Designing a minibinder against a WYL domain-containing protein

The target is a WYL domain-containing protein from Nocardioides.

Target sequence, possibly one domain of the protein: MGQPAAKVVRRLTRAHEKDRAVRLRLGGRRRPTWGYVLALTDSWVVVHVLTDGYFLDEVTLVRLQDVERVDKDPAPDFTRRVVDGLGVPVATLDAAPGATLGLLLRSLADRGRLVLLHQRVAPDYLHVEVGIILAVGKKHLKFHAVKGDGRWWPTWGRRQLARIERVSVGGRYLAALERFGDPPPAHDTGS

Starting binder sequence: MSEELIKELFKEAEKKMKENGDDSQGALDYFYDKLKSAKTHEEKKQTAIYFLDYVEIPTKEYEKM

In silico complex, binder last:
């Protein structure tokens, strides 16, 4: 239970080795996640997401067990040519096979920058929120959330690492919220 | 498990959510909407158990009811 399918892992490994974009179908979602595989660990795939028009956008971590199917990009050479011509480089990431979510977040998210979390609330509900990670513990994150209109919640709180199924960093949505939202509250990092 | 206990567990879970700094109105709305739409007592019980588990309140004793 919870083990990723061998076919999924094999296809992602091949795409990563060949620098080819993939389309990931995630459980219950109609639209695939399209992009380049940056890293593959025992539990996670990291994808630099492509949007319509071949624009590189956010980097997204996805639990391997949530990937139902991996489809090939229908025109991988053309996709790469357009992406290269648009001038934004595909990100790189070096991750050990046993890297935990916490280690991946330290590699991808600078302190004080916004992330988008997808948190499993119930079998049929995946909740989305944006905020900054203040600390990564063994089982919890310290997380200060910001609303979609740029206003911060009054306090930070805990979020369970085990319930996080997807995390996004960078990209145009988070950049807009960071630039035009309220300044982040001051946090005493007393660490 | 009685209807009264289910309501008490929801209030306890909501309080724990706030203590955890989980200000997500989406999650709170989800659990109350699920409770309202539940068609059977077993569905109401399961919703309460999911909410307790979400906020890290032990559920073992309630699962036996």
């Amino acid at each position: 239970m919870g083990q990723p399918a061998a076919k999924v892992v094999r296809r992602l490994t091949r795409a990563h080795e060949k620098d080819r974009a993939v389309r990931l179908r995630l459980g219950g979602r109609r639209r695939p996640t399209w992009g380049y595989v940056l890293a593959l660990t025992d539990s996670w795939v990291v994808v630099h997401v492509l949007t319509d028009g071949y624009f590189l956008d956010e980097v997204t971590l996805v639990r391997l067990q949530d990937v139902e199917r991996v489809d090939k990009d229908p025109a991988p050479d053309f996709t790469r040519r357009v992406v290269d011509g648009l001038g934004v480089p595909v990100a790189t990431l070096d991750a050990a096979p046993g890297a935990t979510l916490g280690l991946l977040l330290r590699s991808l998210a600078d302190r004080g920058r916004l992330v988008l979390l997808h948190q499993r609330v119930a079998p049929d509900y995946l909740h989305v929120e944006v905020g900054i990670i203040l600390a990564v513990g063994k089982k919890h994150l310290k997380f200060h959330a910001v609303k979609g209109d740029g206003r911060w919640w009054p306090t930070w709180g805990r979020r369970q690492l085990a319930r996080i199924e997807r995390v996004s960093v960078g990209g145009r949505y988070l950049a807009a919220l960071e630039r035009f939202g309220d300044p982040p509250p001051a946090h005493d990092t007393g660490s | 498990m009685s209807e009264e206990l289910i309501k008490e567990l929801f209030k306890e879970a909501e309080k724990k959510m706030k203590e955890n700094g989980d200000d997500s109105q989406g999650a709170l709305d989800y659990f109350y909407d699920k409770l309202k739409s539940a068609k059977t007592h077993e569905e109401k019980k399961q919703t309460a158990i999911y909410f307790l588990d979400y906020v890290e309140i032990p559920t073992k004793e309630y699962e036996k009811m």

All structures and binding effects here are model predictions, and experiments might show something different.

Problem: In the binder, Ala27 on helix 2 rests against target Val121, and Asp53 on helix 3 makes a salt bridge and a backbone hydrogen bond with target Arg163. What does A27Y/D53Q do?

Solution: The variant performs about the same in silico, so the starting design remains the parent sequence. Tyr27 hydrogen-bonds to target Gln119 and contacts Val121, Tyr125 and His127. Gln53 loses the salt bridge, and binder Asn20 and Gly21 lose backbone hydrogen bonds. Gains and losses may cancel.

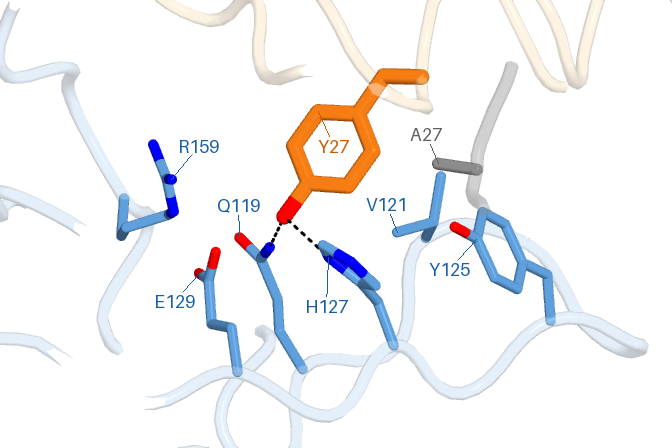
A27Y near Gln119, Val121, Tyr125 and His127, with the old side chain gray, the new one orange and target residues blue. Here and below, any dashes link polar atoms that lie close in one sampled model; the text counts only contacts that most of the models share.

Problem: Binder Asp22, in the loop before helix 2, grazes target Arg159. Binder Tyr54 on helix 3 lies against target Val121 and Arg163 and hydrogen-bonds to Gln119 and, through backbone, Gln160. How does D22N/Y54S fare?

Solution: It is predicted to bind far more weakly. The binder shifts, and both new residues only brush the target. Serine is probably too small to replace the ring, though the loop edit may contribute.

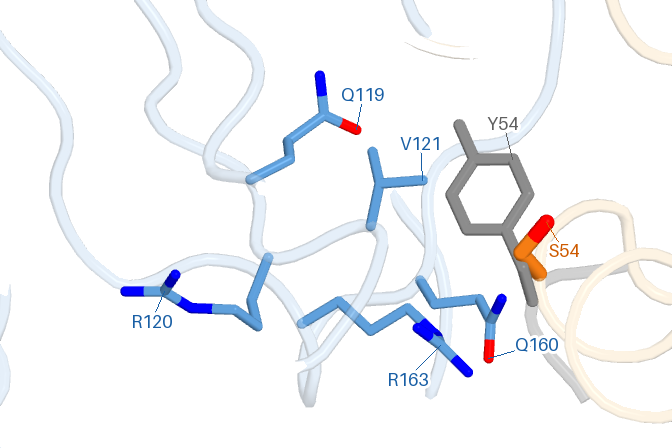
Y54S beside target Gln119, Val121, Gln160 and Arg163.

Problem: Binder Glu56, in the loop after helix 3, contacts target His140 and Gln160 and hydrogen-bonds to the histidine. What follows from E56D, which keeps the charge on a shorter side chain?

Solution: By the model, this variant is far less likely to bind. Asp56 keeps the hydrogen bond and adds a salt bridge to target Arg158, but loses the packing against His140, while binder Asp22 comes near the like charge of target Glu129. Reach may matter more here than an extra charge pair.

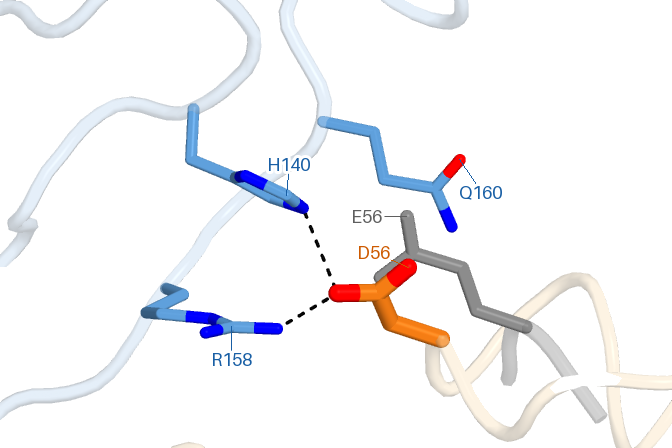
E56D with target His140, Arg158 and Gln160.

Problem: Binder Phe31 on helix 2 touches target Val121, and binder Glu56 meets target His140 and Gln160. What happens with F31Y/E56L?

Solution: It underperforms greatly in silico. The model cannot place the binder reliably, so there are no contacts to interpret. Either the added hydroxyl or the lost carboxylate could be responsible.

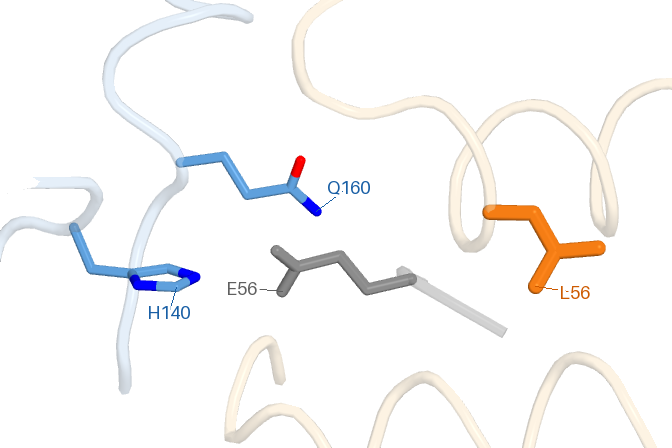
E56L with target His140 and Gln160.

Problem: Binder Asn20 on helix 1 pairs its backbone with that of target Arg158. Binder Tyr30 on helix 2 lies across target Ala122, Asp124 and Tyr125, hydrogen-bonding to Asp124. How does N20F/Y30W compare?

Solution: Weaker binding is predicted. Phe20 keeps the backbone bond and leans on Arg158, while Trp30 covers the same residues as tyrosine without the hydrogen bond. That loss or the added bulk at either site may be the cost.

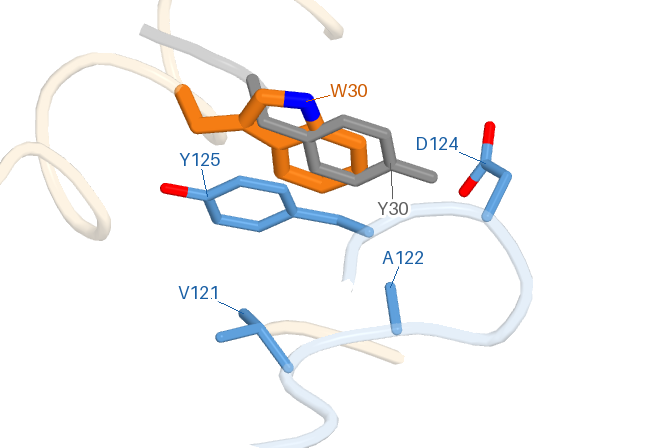
Y30W near target Ala122, Asp124 and Tyr125.

Problem: Asp23 in the binder's loop sits against target Trp153. What is the effect of D23N?

Solution: The variant is predicted to bind more tightly and becomes the parent sequence. Asn23 still sits against Trp153, so its contacts do not explain the gain. A neutral amide may be easier than a carboxylate to shield from water beside an aromatic ring.

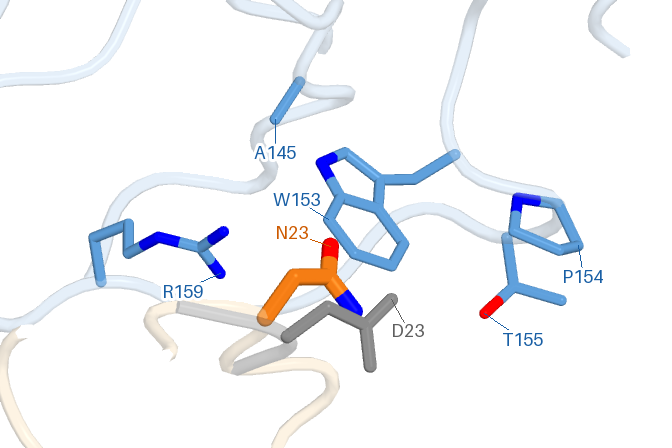
D23N near target Trp153, Thr155 and Arg159.

Problem: Binder Asp22 makes only glancing contact with target Arg159. What happens when D22G removes its side chain?

Solution: Binding becomes less likely, by the model. Gly22 skims target Ala145, Trp153, Thr155 and Arg159. Binder Asn20 loses a hydrogen bond to target Arg158, and binder Ser24 loses its packing with target His127. Glycine may leave the loop too flexible.

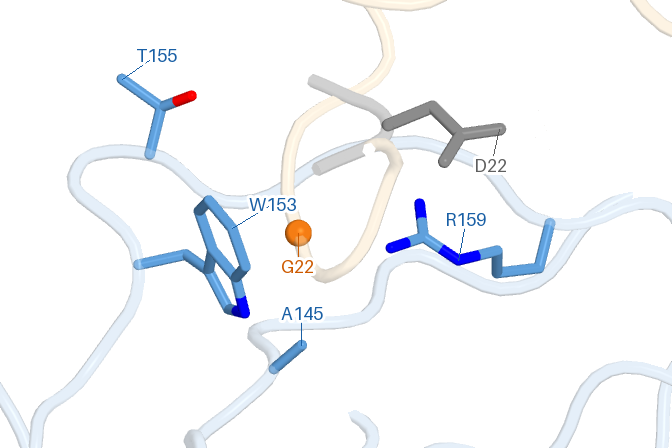
D22G near target Trp153, Thr155 and Arg159, with the old binder overlaid on the new pose.

Problem: Binder Lys16 on helix 1 is near the like charge of target Arg158, and binder Tyr54 contacts target Val121, Gln160 and Arg163. How does K16W/Y54L perform?

Solution: It is predicted to bind much more weakly. Trp16 hardly reaches Arg158, Leu54 keeps the tyrosine's partners, and binder Asn20 loses its backbone pairing. Leucine may fill the site less well than a flat ring, but the edits cannot be separated.

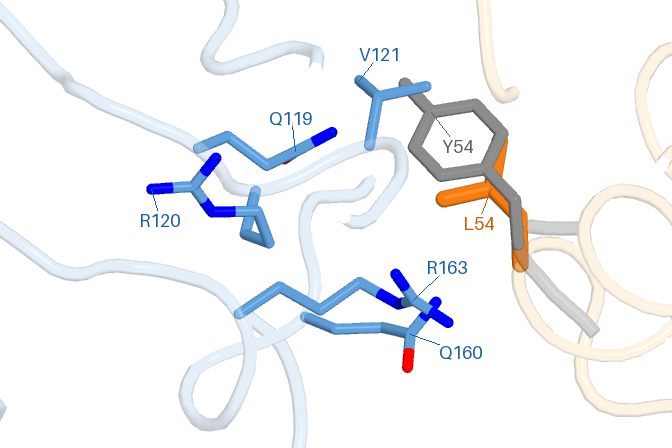
Y54L beside target Val121, Gln160 and Arg163.

Problem: Binder Asp53 forms a salt bridge with target Arg163, and its neighbor Tyr54 lies against that arginine and target Val121. What does D53E/Y54F do?

Solution: The model finds this variant far less likely to bind and settles on no dependable arrangement of the complex. Both edits are chemically mild, which suggests tight constraints on at least one of these positions.

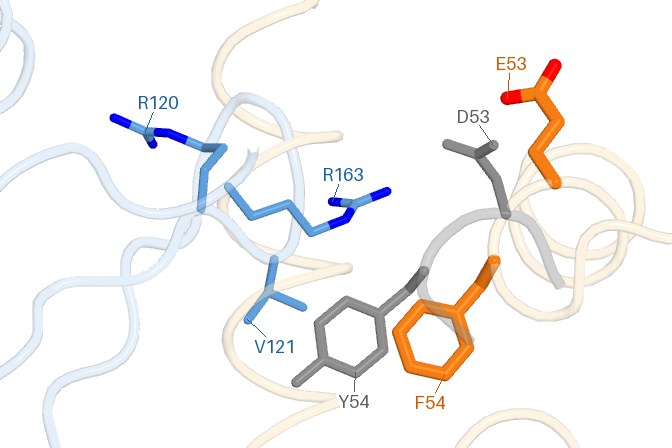
D53E/Y54F near target Arg120, Val121 and Arg163, with the variant overlaid on the earlier pose.

Problem: Binder Asn20 now engages target Arg158 through packing and hydrogen bonds, and binder Lys34 on helix 2 forms a salt bridge with target Asp124. What comes of N20V/K34L?

Solution: It outperforms the parent sequence in silico, and both edits are carried forward. Val20 only brushes Arg158, and Leu34 has no lasting target contact. However, binder Gly21 takes over the backbone pairing with Arg158, and binder Asn23 leaves target Trp153 to hydrogen-bond with Thr155 and the backbone of Trp156. The gain may come from this reseated loop, with neither edit creditable alone.

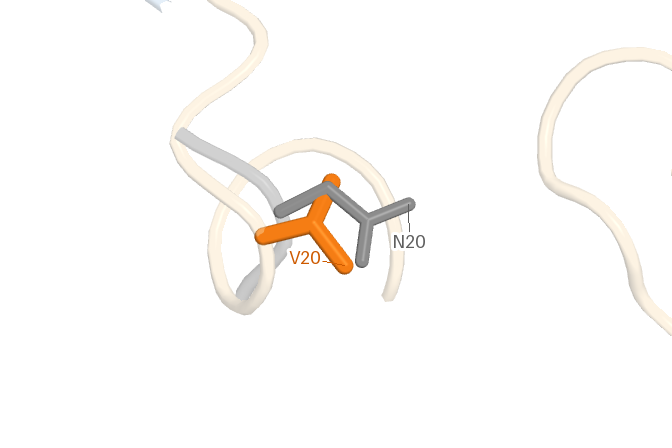
N20V, with the old binder overlaid on the new pose and no target residue close enough to draw.

Problem: Binder Tyr50 on helix 3 rests on target Pro123. How does Y50P fare?

Solution: Predicted binding is essentially unchanged, and the edit is not kept. Pro50 makes no persistent target contact, while binder Ser24 gains one with target Arg159. The ring's contact appears dispensable, and the model tolerates proline despite its tendency to disrupt helices.

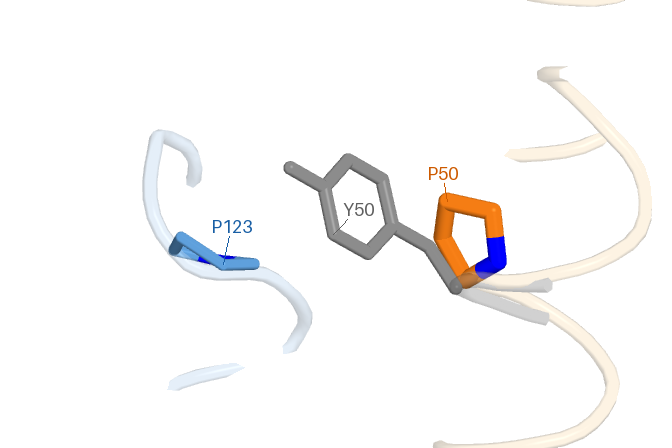
Y50P beside target Pro123.

Problem: Ser24 in the binder's loop is at the edge of contact with target His127, Glu129 and Arg159. What does S24N change?

Solution: The variant is more likely to bind, by the model, and becomes the parent sequence. Asn24 hydrogen-bonds to target Gln119 and His127 and lies against Arg159, while binder Tyr54 gives up a bond to Gln119. The longer amide, both donor and acceptor, probably links partners that serine cannot reach together.

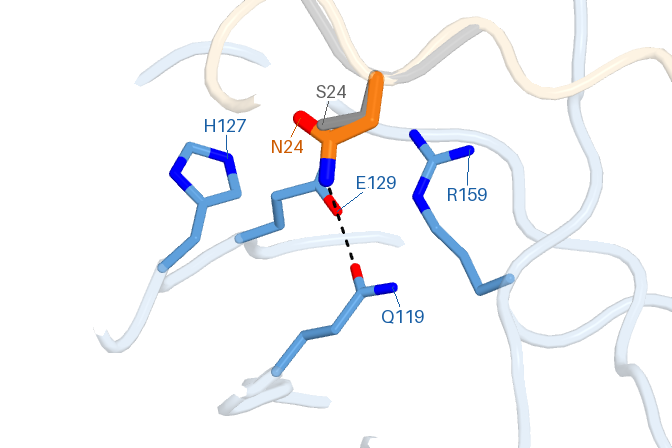
S24N among target Gln119, His127, Glu129 and Arg159.

Problem: Binder Tyr54 still lies against target Val121 and Arg163, with a backbone hydrogen bond to Gln160. What happens when Y54F alone removes its hydroxyl?

Solution: Far weaker binding is predicted. Phe54 keeps those contacts and adds target Gln119, but the binder's loop rearranges: Asp22 moves its salt bridge from target Arg159 to Arg158, and binder Asn23 and Asn24 lose hydrogen bonds to target Arg159 and His127, respectively. The hydroxyl may support this polar network indirectly.

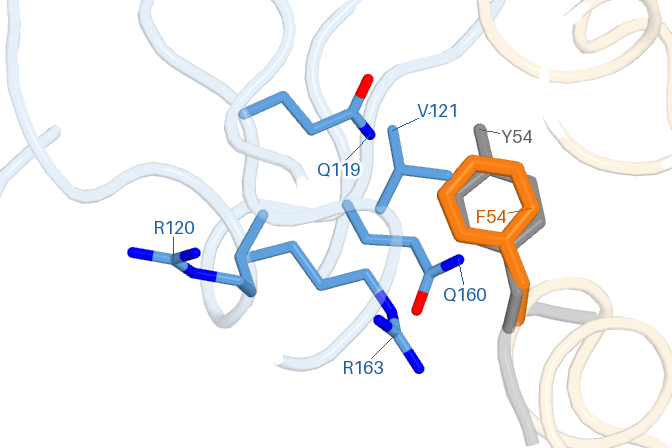
Y54F beside target Gln119, Val121, Gln160 and Arg163.

Problem: The methyl group of binder Ala27 meets target Val121. What is the result of A27G?

Solution: The variant underperforms by a wide margin in silico. The binder docks differently, with Gly27 just skimming target Gly157. Since the Tyr27 variant was tolerated, this site probably needs a side chain to cover Val121 or steady the helix.

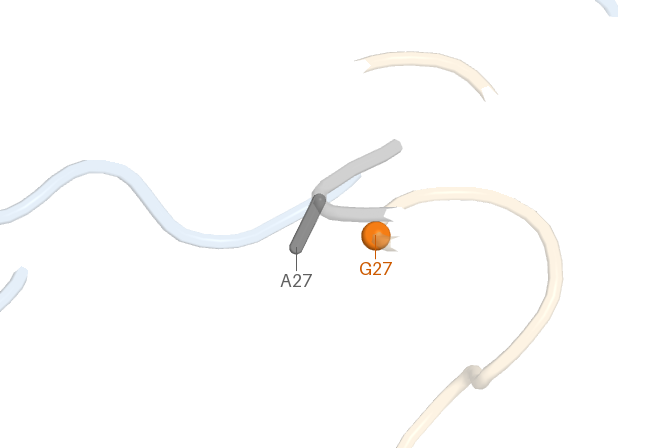
A27G, with the old binder overlaid on the new pose and no target residue within drawing range.

Problem: Binder Asn23 hydrogen-bonds to target Thr155, Trp156 and Arg159, and binder Gln25 on helix 2 touches target Trp153. How does N23Q/Q25N compare?

Solution: It is much less likely to bind, by the model. Gln23 holds no stable contact, and Asn25 moves to target His127 and Arg159. Binder Asn24 trades target Gln119 and His127 for Trp153 and Thr155. Side-chain length at one or both sites seems to set the loop's alignment.

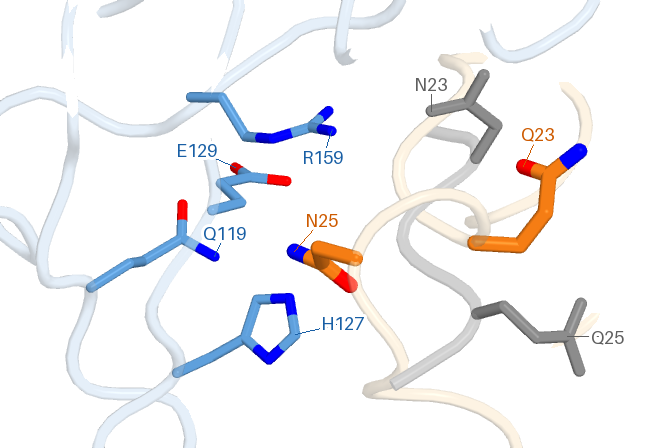
N23Q/Q25N near target Gln119, His127 and Arg159, with the old binder overlaid on the new pose.

Problem: Binder Asp22 now makes a salt bridge with target Arg159. What does lengthening it with D22E do?

Solution: The variant is predicted to bind more weakly. Glu22 pairs with target Arg158 and makes a backbone hydrogen bond with Arg159. Binder Asn23 exchanges some of its hydrogen bonds, and Asn24 loses its bond to target Gln119. The longer acid may pull its neighbors out of position.

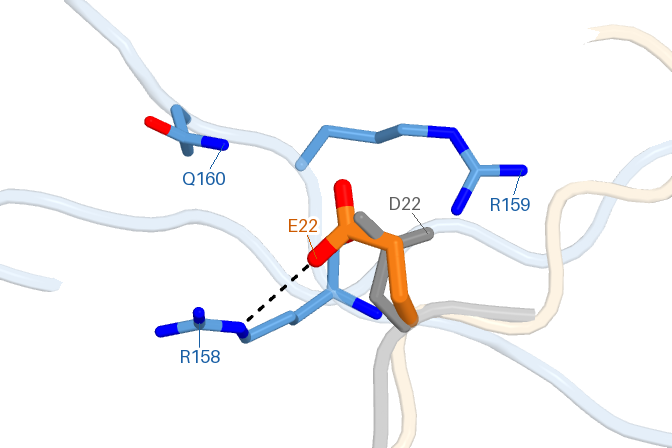
D22E with target Arg158, Arg159 and Gln160.

Problem: Binder Gln25 leans on target Trp153. How does the hydrophobic edit Q25L perform?

Solution: It roughly matches the parent sequence in silico and is not kept. Leu25 also leans on Trp153, while binder Asn24 loses contact with target Arg159. Either side chain apparently gives the ring enough surface.

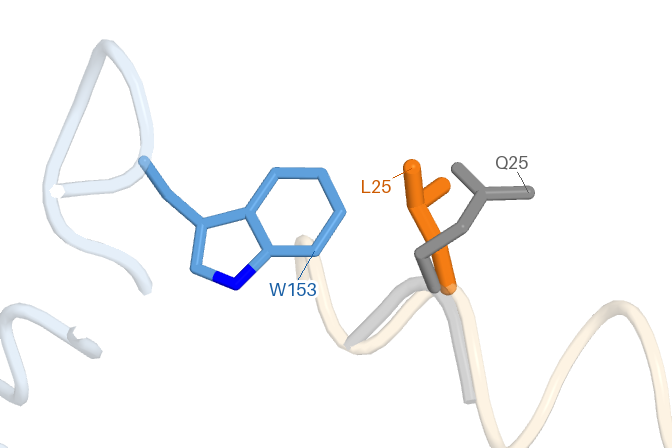
Q25L beside target Trp153.

Problem: Binder Lys60 on helix 4 has no sustained contact with the target. What follows from reversing its charge with K60E?

Solution: Predicted binding stays about level, and the parent sequence is retained. Glu60 likewise finds no partner, so the position is probably too remote to matter much.

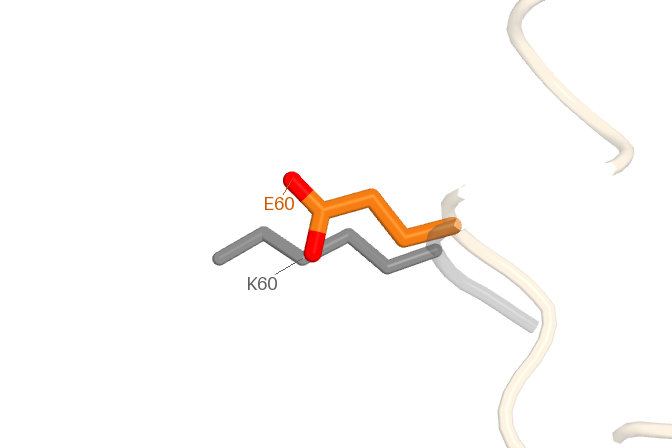
K60E, with no target residue near enough to draw.

The best design overall carries N20V/D23N/S24N/K34L. It far outperforms the starting design in silico, and the model is confident of its interface.

Final binder sequence: MSEELIKELFKEAEKKMKEVGDNNQGALDYFYDLLKSAKTHEEKKQTAIYFLDYVEIPTKEYEKM

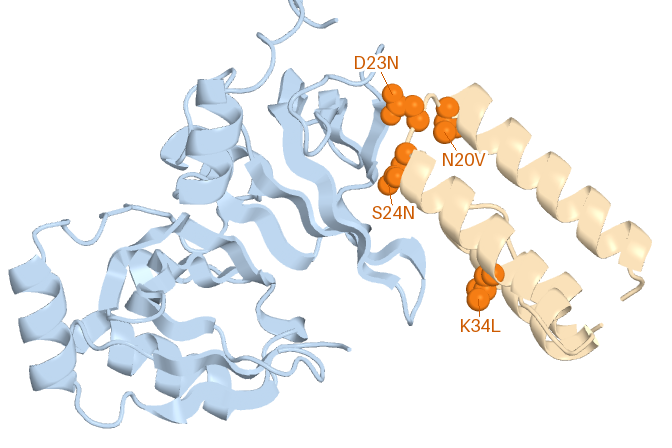
The final complex, with the target pale blue, the binder pale orange and the side chains changed from the start as orange spheres.

The predictions favor a binder with a closely fitted polar loop. Binder Gly21 pairs with the backbone of target Arg158, and a short acid at 22 meets target Arg159. Asparagine at binder position 23 bonds to target Thr155, Trp156 and Arg159, and asparagine at 24 links target Gln119 and His127. Binder Val20 and Leu34 are favored as a pair despite little direct contact.

Beside the loop, the predictions favor covering target Val121 with binder Ala27, Phe31 and Tyr54, whose hydroxyl should stay, and keeping the reach of glutamate at binder position 56. Binder Tyr30 against target Ala122 and Tyr125, and binder Asp53 against target Arg163, complete the main interface, though these two and Phe31 were never edited alone. Binder positions 25, 50 and 60 appear more forgiving. The model disfavors glycine at 22 or 27, replacement of Tyr54, and changes of side-chain length in the fitted loop, even when charge or functional group is preserved.